# Shaping an antibody against an arginine-rich site

An exposed leucine lies among the arginines and histidines of this site, on a *Bosea* protein containing an RNA polymerase alpha subunit C-terminal domain. All structures and binding outcomes here come from prediction, with nothing measured.

Target: MPHRLPRVARNVLLHGRYAHVGGRSLKQRGQKLSEIAAAYSLGELLEEPGIGLTRAREIEAWLNLQGLGLRPAVPIAMTASAPANLGG

Starting antibody Fv: VH: EVQLVESGGGLVQPGGSLRLSCAASGFTFSSYPMNWVRQAPGKGLEWVSYIFKSGGVAYYADSVKGRFTISRDNAKNSLYLQMNSLRAEDTAVYYCARLNSLGTGYGDWIGFDYWGQGTLVTVSS VL: DIVMTQSPLSLPVTPGEPASISCRSSQSVEDSFGDNYLDWYLQKPGQSPQLLIYLASRRYSGVPDRFSGSGSGTDFTLKISRVEAEDVGVYYCMQRLDDYTFGQGTRLEIK

Numbering is sequential along each chain. Residues marked VH or VL are the antibody's, and all others are the target's. The baseline is the best design so far.

## Step 1

VH Gly105 grazes Val8, while VL Leu97 packs on Leu26 and Lys27. Does aspartate in place of VH Gly105, with tryptophan in place of VL Leu97, hold the target more firmly?

Yes, more firmly in the prediction, and this becomes the baseline. The tryptophan keeps the packing and the backbone hydrogen bonds to both residues, and VL Asp98 now engages Ser25 and Lys27. The aspartate makes no steady contact but may suit the positive surface, so either change could be responsible.

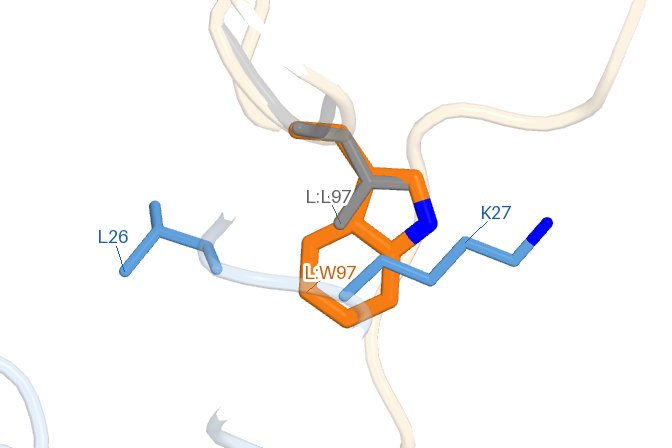
Tryptophan (orange) in place of VL Leu97 (gray), with target Leu26 and Lys27 (blue). Dashes in these pictures mark polar contacts in a single prediction; the discussion ignores those that don't recur across predictions.

## Step 2

VL Ser32 hydrogen-bonds through backbone to Arg4, and VL Asp35 forms salt bridges with Arg7 and Arg10. With threonine in place of VL Ser32 and asparagine in place of VL Asp35, do we lose affinity?

Yes, predicted affinity falls steeply, and the baseline stands. No reliable binding pose emerges. Neutralizing an acid between two arginines is the likelier cause, though threonine may contribute.

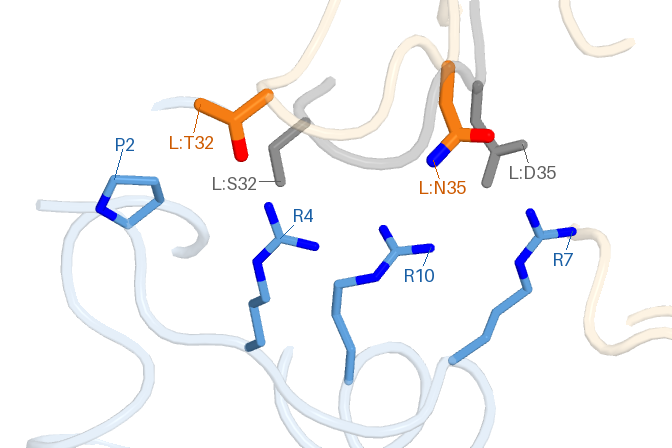
Threonine at VL 32 and asparagine at VL 35, with Arg4, Arg7 and Arg10.

## Step 3

VH Phe52 rests on Gly16, Arg17 and Ala19, and VL Asp99 pairs with Arg24. Should we worry about tyrosine in place of VH Phe52 and serine in place of VL Asp99?

Yes, binding is predicted to worsen greatly, so both are dropped. Tyrosine hydrogen-bonds to the Arg17 backbone but leaves Ala19. Serine hydrogen-bonds to Arg24, probably a poor substitute for a salt bridge.

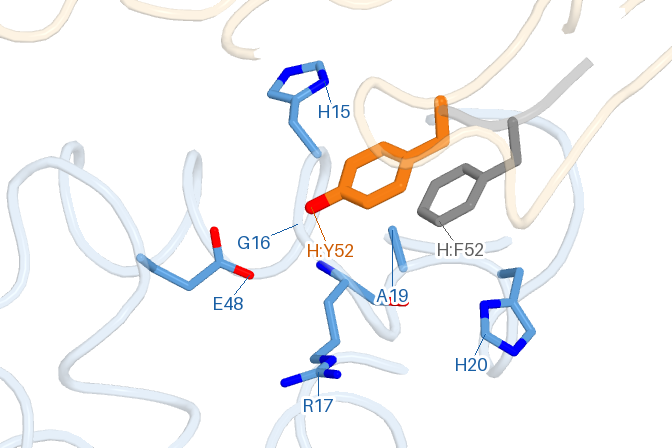
Tyrosine in place of VH Phe52, with Gly16, Arg17 and Ala19.

## Step 4

VL Asp31 pairs with Arg10, and VL Tyr37 packs on Leu26. What do isoleucine in place of VL Asp31 and leucine in place of VL Tyr37 do to engagement?

Engagement is probably far weaker, and the baseline stays. The model finds no trustworthy pose. These aliphatic side chains may supply neither the polar groups nor the reach that this surface needs.

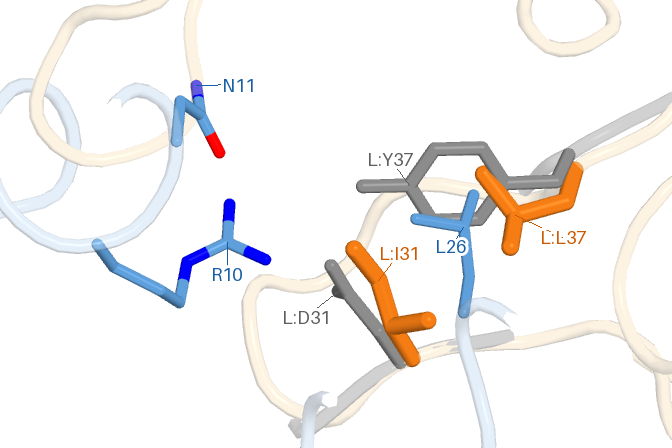
Isoleucine at VL 31 and leucine at VL 37, laid onto the earlier pose, with Arg10 and Leu26.

## Step 5

VH Tyr50 brushes Arg29, while VH Trp109 covers Leu14, His15 and Leu26 and hydrogen-bonds to His15. Does tryptophan in place of VH Tyr50, with asparagine in place of VH Trp109, tighten the grip?

No, the modelled grip is about as firm, and neither is kept. The new tryptophan remains peripheral. Asparagine retains only His15, suggesting that a large ring at VH 109 is dispensable.

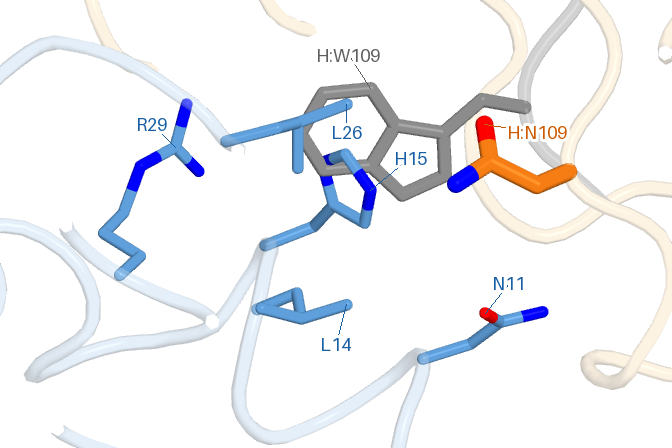
Asparagine in place of VH Trp109, with Leu14, His15 and Leu26.

## Step 6

VL Tyr37 and VL Trp97 both touch Leu26, and the tryptophan also holds Lys27. Do methionine in place of VL Tyr37 and tyrosine in place of VL Trp97 cost affinity?

Yes, computed affinity falls, so the baseline holds. Methionine scarcely reaches Leu26, and tyrosine keeps the backbone bonds but packs only on Lys27. Uncovering the hydrophobic leucine plausibly explains the loss.

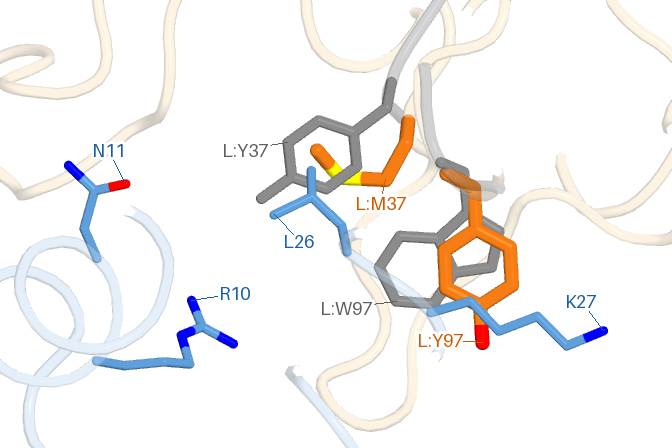
Methionine at VL 37 and tyrosine at VL 97, with Leu26 and Lys27.

## Step 7

VH Gly107 hydrogen-bonds through backbone to Asn11, and VL Phe33 lies against Arg4, Arg7 and Arg10. Might serine in place of VH Gly107 and leucine in place of VL Phe33 harm binding?

Yes, binding is predicted to worsen, and both are set aside. Serine preserves the Asn11 bond, but leucine loses its packing and backbone bond with Arg7. A flat aromatic face probably suits these arginines better.

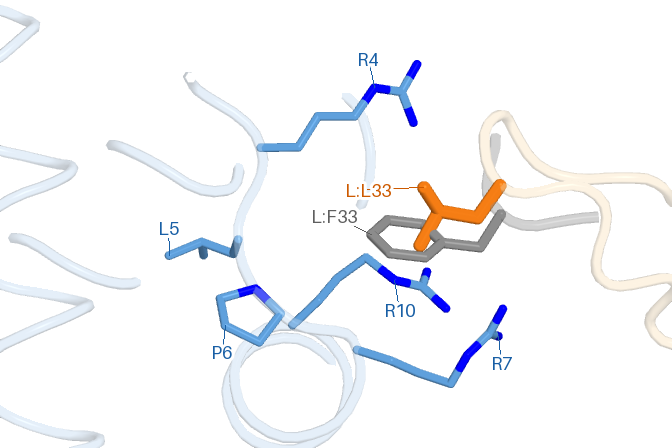
Leucine in place of VL Phe33, with Arg4, Arg7 and Arg10.

## Step 8

VH Tyr59 packs on Arg24, and VL Arg96 just reaches Leu26. What follows from phenylalanine in place of VH Tyr59 and glycine in place of VL Arg96?

Engagement probably weakens, leaving the baseline unchanged. Both positions keep their contacts, so these do not explain the result. Glycine may loosen CDR-L3.

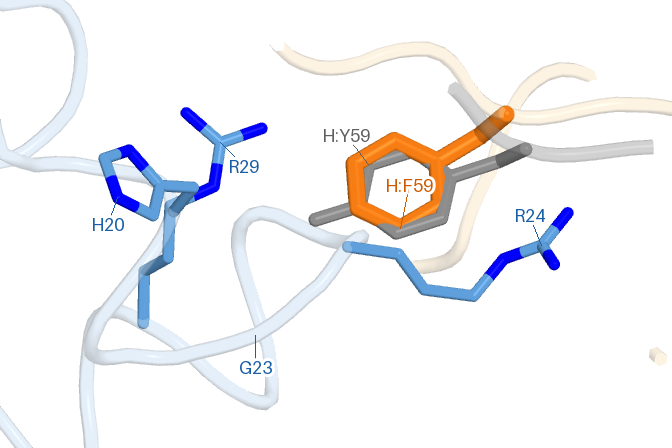
Phenylalanine in place of VH Tyr59, with Arg24.

## Step 9

VL Tyr37 sits on Leu26, while VL Asp98 hydrogen-bonds to Ser25 and packs on Lys27. Is the target held more firmly with lysine in place of VL Tyr37 and serine in place of VL Asp98?

No, far less firmly by prediction, and neither is retained. No dependable pose is found. Both changes make the antibody more positive, which likely disfavors this basic site.

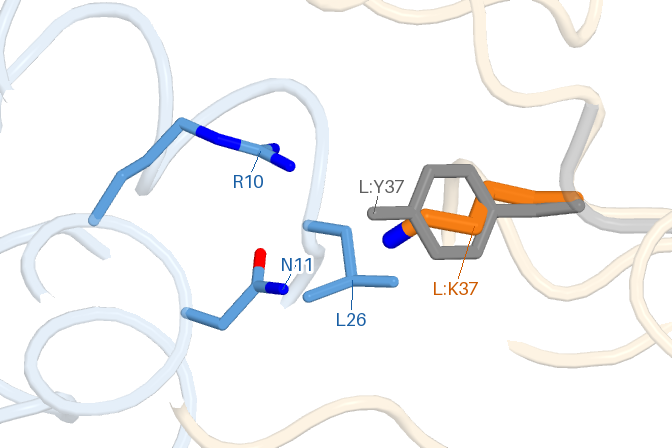
Lysine in place of VL Tyr37, laid onto the earlier pose, with Arg10 and Leu26.

## Step 10

VL Ser32 bonds to Arg4, and VL Phe33 packs on Arg4, Arg7 and Arg10. With aspartate in place of VL Ser32 and tyrosine in place of VL Phe33, do we lose affinity?

No, we gain predicted affinity, and this becomes the baseline. Both keep their contacts, and tyrosine adds packing and a backbone-directed hydrogen bond at Leu5. The extra negative charge may help, but the two contributions cannot be separated.

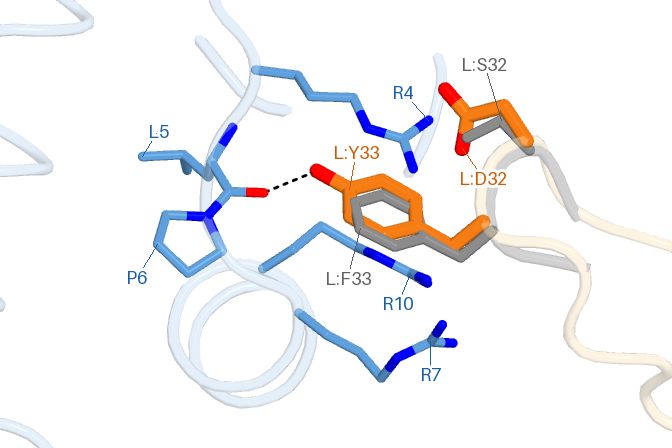
Aspartate at VL 32 and tyrosine at VL 33, with Arg4, Leu5, Arg7 and Arg10.

## Step 11

VH Phe52 packs on Arg17 and Ala19, and VL Asp31 pairs with Arg10. Are glutamine in place of VH Phe52 and glutamate in place of VL Asp31 cause for concern?

Yes, binding is expected to worsen, so the baseline remains. Glutamate keeps the salt bridge, whereas glutamine only skims the target. Lost ring packing is the likelier explanation.

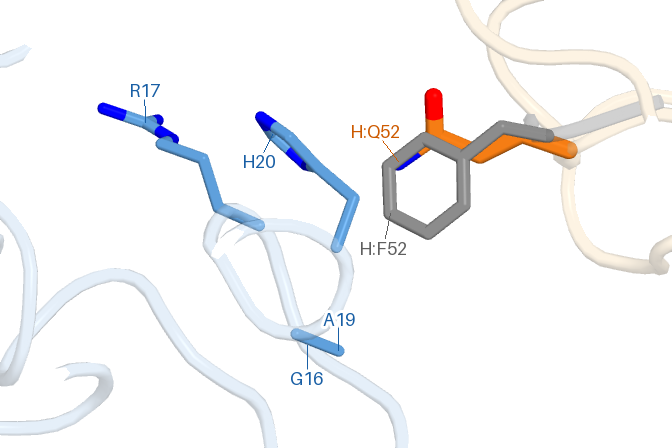
Glutamine in place of VH Phe52, with Arg17 and Ala19.

## Step 12

VL Asp32 bonds to Arg4, and VL Asp98 engages Ser25 and Lys27. How does engagement respond to tryptophan in place of VL Asp32 and glutamine in place of VL Asp98?

It probably weakens, and both are discarded. Tryptophan adds packing on Gly30 and Gln31, but glutamine loses the Ser25 bond. Removing two negative charges may outweigh the added packing.

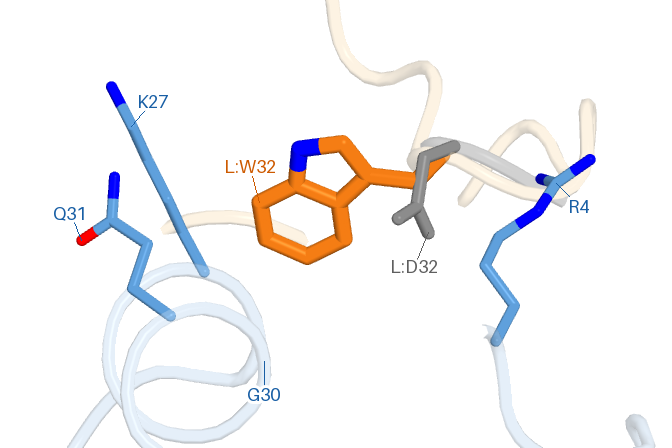
Tryptophan in place of VL Asp32, with Arg4, Gly30 and Gln31.

## Step 13

VH Trp109 covers Leu14, His15 and Leu26, and VL Asp31 pairs with Arg10. Do valine in place of VH Trp109 and tyrosine in place of VL Asp31 give a firmer hold?

Yes, the modelled hold is firmer, and this becomes the baseline. Valine packs on Asn11 and His15. Tyrosine packs on Arg10, Leu14 and Gly30 and hydrogen-bonds to the Gly30 backbone, while VH Asp108 gains a salt bridge with Arg7. Together these may more than repay the lost Arg10 salt bridge.

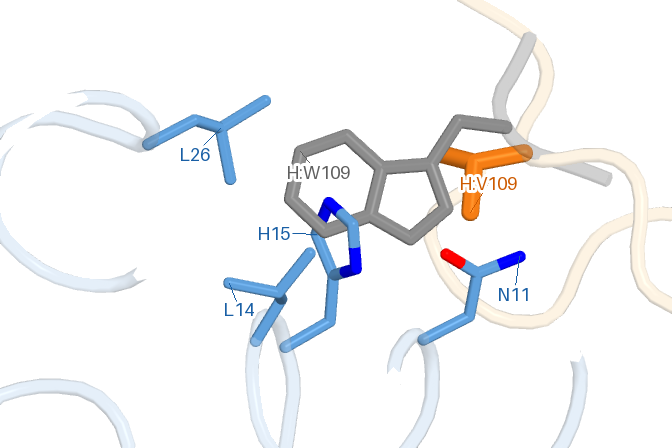
Valine in place of VH Trp109, with Asn11, Leu14, His15 and Leu26.

## Step 14

VL Asp35 bridges Arg7 and Arg10, and VL Arg58 sits near the like-charged Arg7. Do tyrosine in place of VL Asp35 and aspartate in place of VL Arg58 reduce affinity?

Yes, predicted affinity drops sharply, and the baseline stands. Tyrosine packs on both arginines and hydrogen-bonds to Arg7, while the new aspartate finds no steady partner. As in step 2, losing the double salt bridge seems the likely cause.

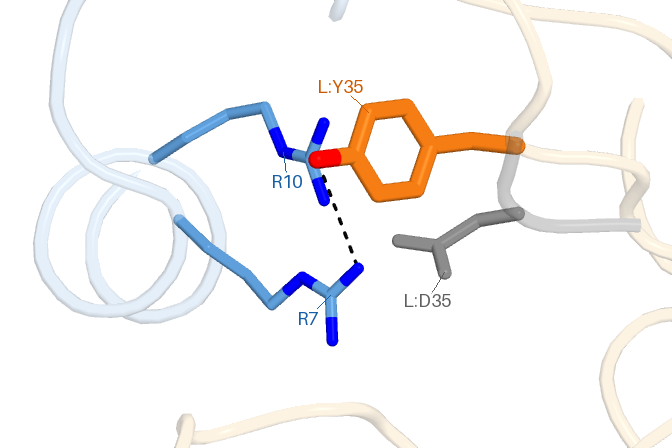
Tyrosine in place of VL Asp35, with Arg7 and Arg10.

## Step 15

VH Val109 touches Asn11 and His15, while VL Tyr33 packs on Arg4, Pro6 and Arg7 and bonds to the Leu5 backbone. Could leucine in place of VH Val109 and phenylalanine in place of VL Tyr33 spoil binding?

No, predicted binding is about the same, and the baseline stays. Leucine trades Asn11 for Leu26. Phenylalanine loses the Leu5 bond but keeps the packing and adds Arg10, suggesting that the ring matters more than the hydroxyl.

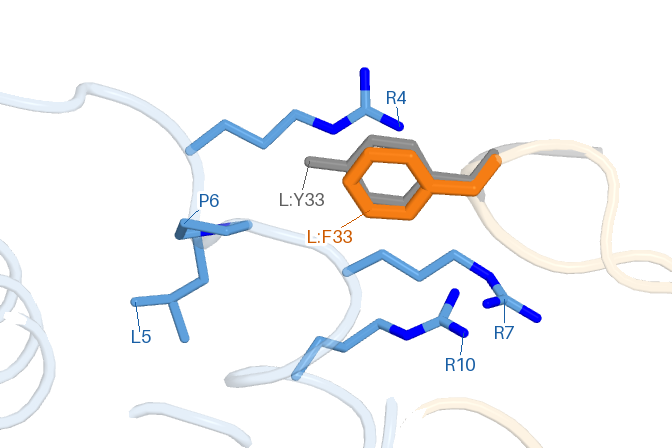
Phenylalanine in place of VL Tyr33, with Arg4, Leu5, Pro6, Arg7 and Arg10.

## What this target wants

The best design comes from step 13 and is predicted to bind far better than the start. It carries VH Asp105 and Val109, with VL Tyr31, Asp32, Tyr33 and Trp97.

Final sequence: VH: EVQLVESGGGLVQPGGSLRLSCAASGFTFSSYPMNWVRQAPGKGLEWVSYIFKSGGVAYYADSVKGRFTISRDNAKNSLYLQMNSLRAEDTAVYYCARLNSLGTDYGDVIGFDYWGQGTLVTVSS VL: DIVMTQSPLSLPVTPGEPASISCRSSQSVEYDYGDNYLDWYLQKPGQSPQLLIYLASRRYSGVPDRFSGSGSGTDFTLKISRVEAEDVGVYYCMQRWDDYTFGQGTRLEIK

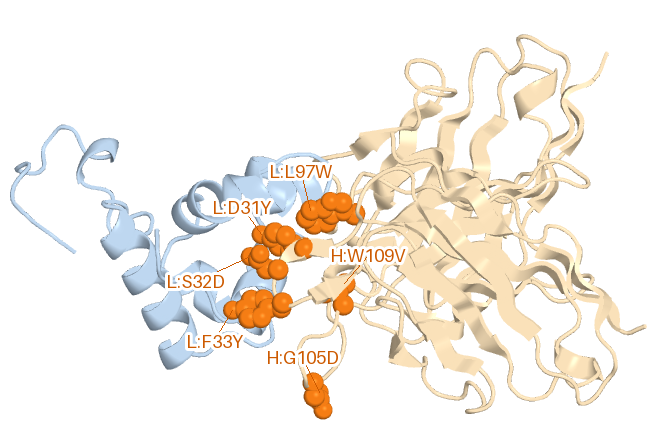
The final complex, with the target pale blue, the antibody pale orange and the changed side chains as orange spheres.

The changes all come in pairs, so individual preferences are inferred. The predictions favor well-placed acids: VL Asp35 between Arg7 and Arg10, VL Asp99 at Arg24, VL Asp98 beside Ser25 and Lys27, and probably VL Asp32.

They also favor aromatic rings: VL Tyr37 and VL Trp97 over Leu26, VL Tyr31 across Arg10, Leu14 and Gly30, tyrosine or phenylalanine at VL 33 against Arg4 and Arg7, and VH Phe52 on Arg17 and Ala19. VH 109 accepts varied side chains that touch His15.

The predictions argue against adding positive charge, uncovering Leu26, replacing those rings with non-aromatic side chains, or giving up the salt bridges of VL Asp35 and VL Asp99 for neutral hydrogen bonds.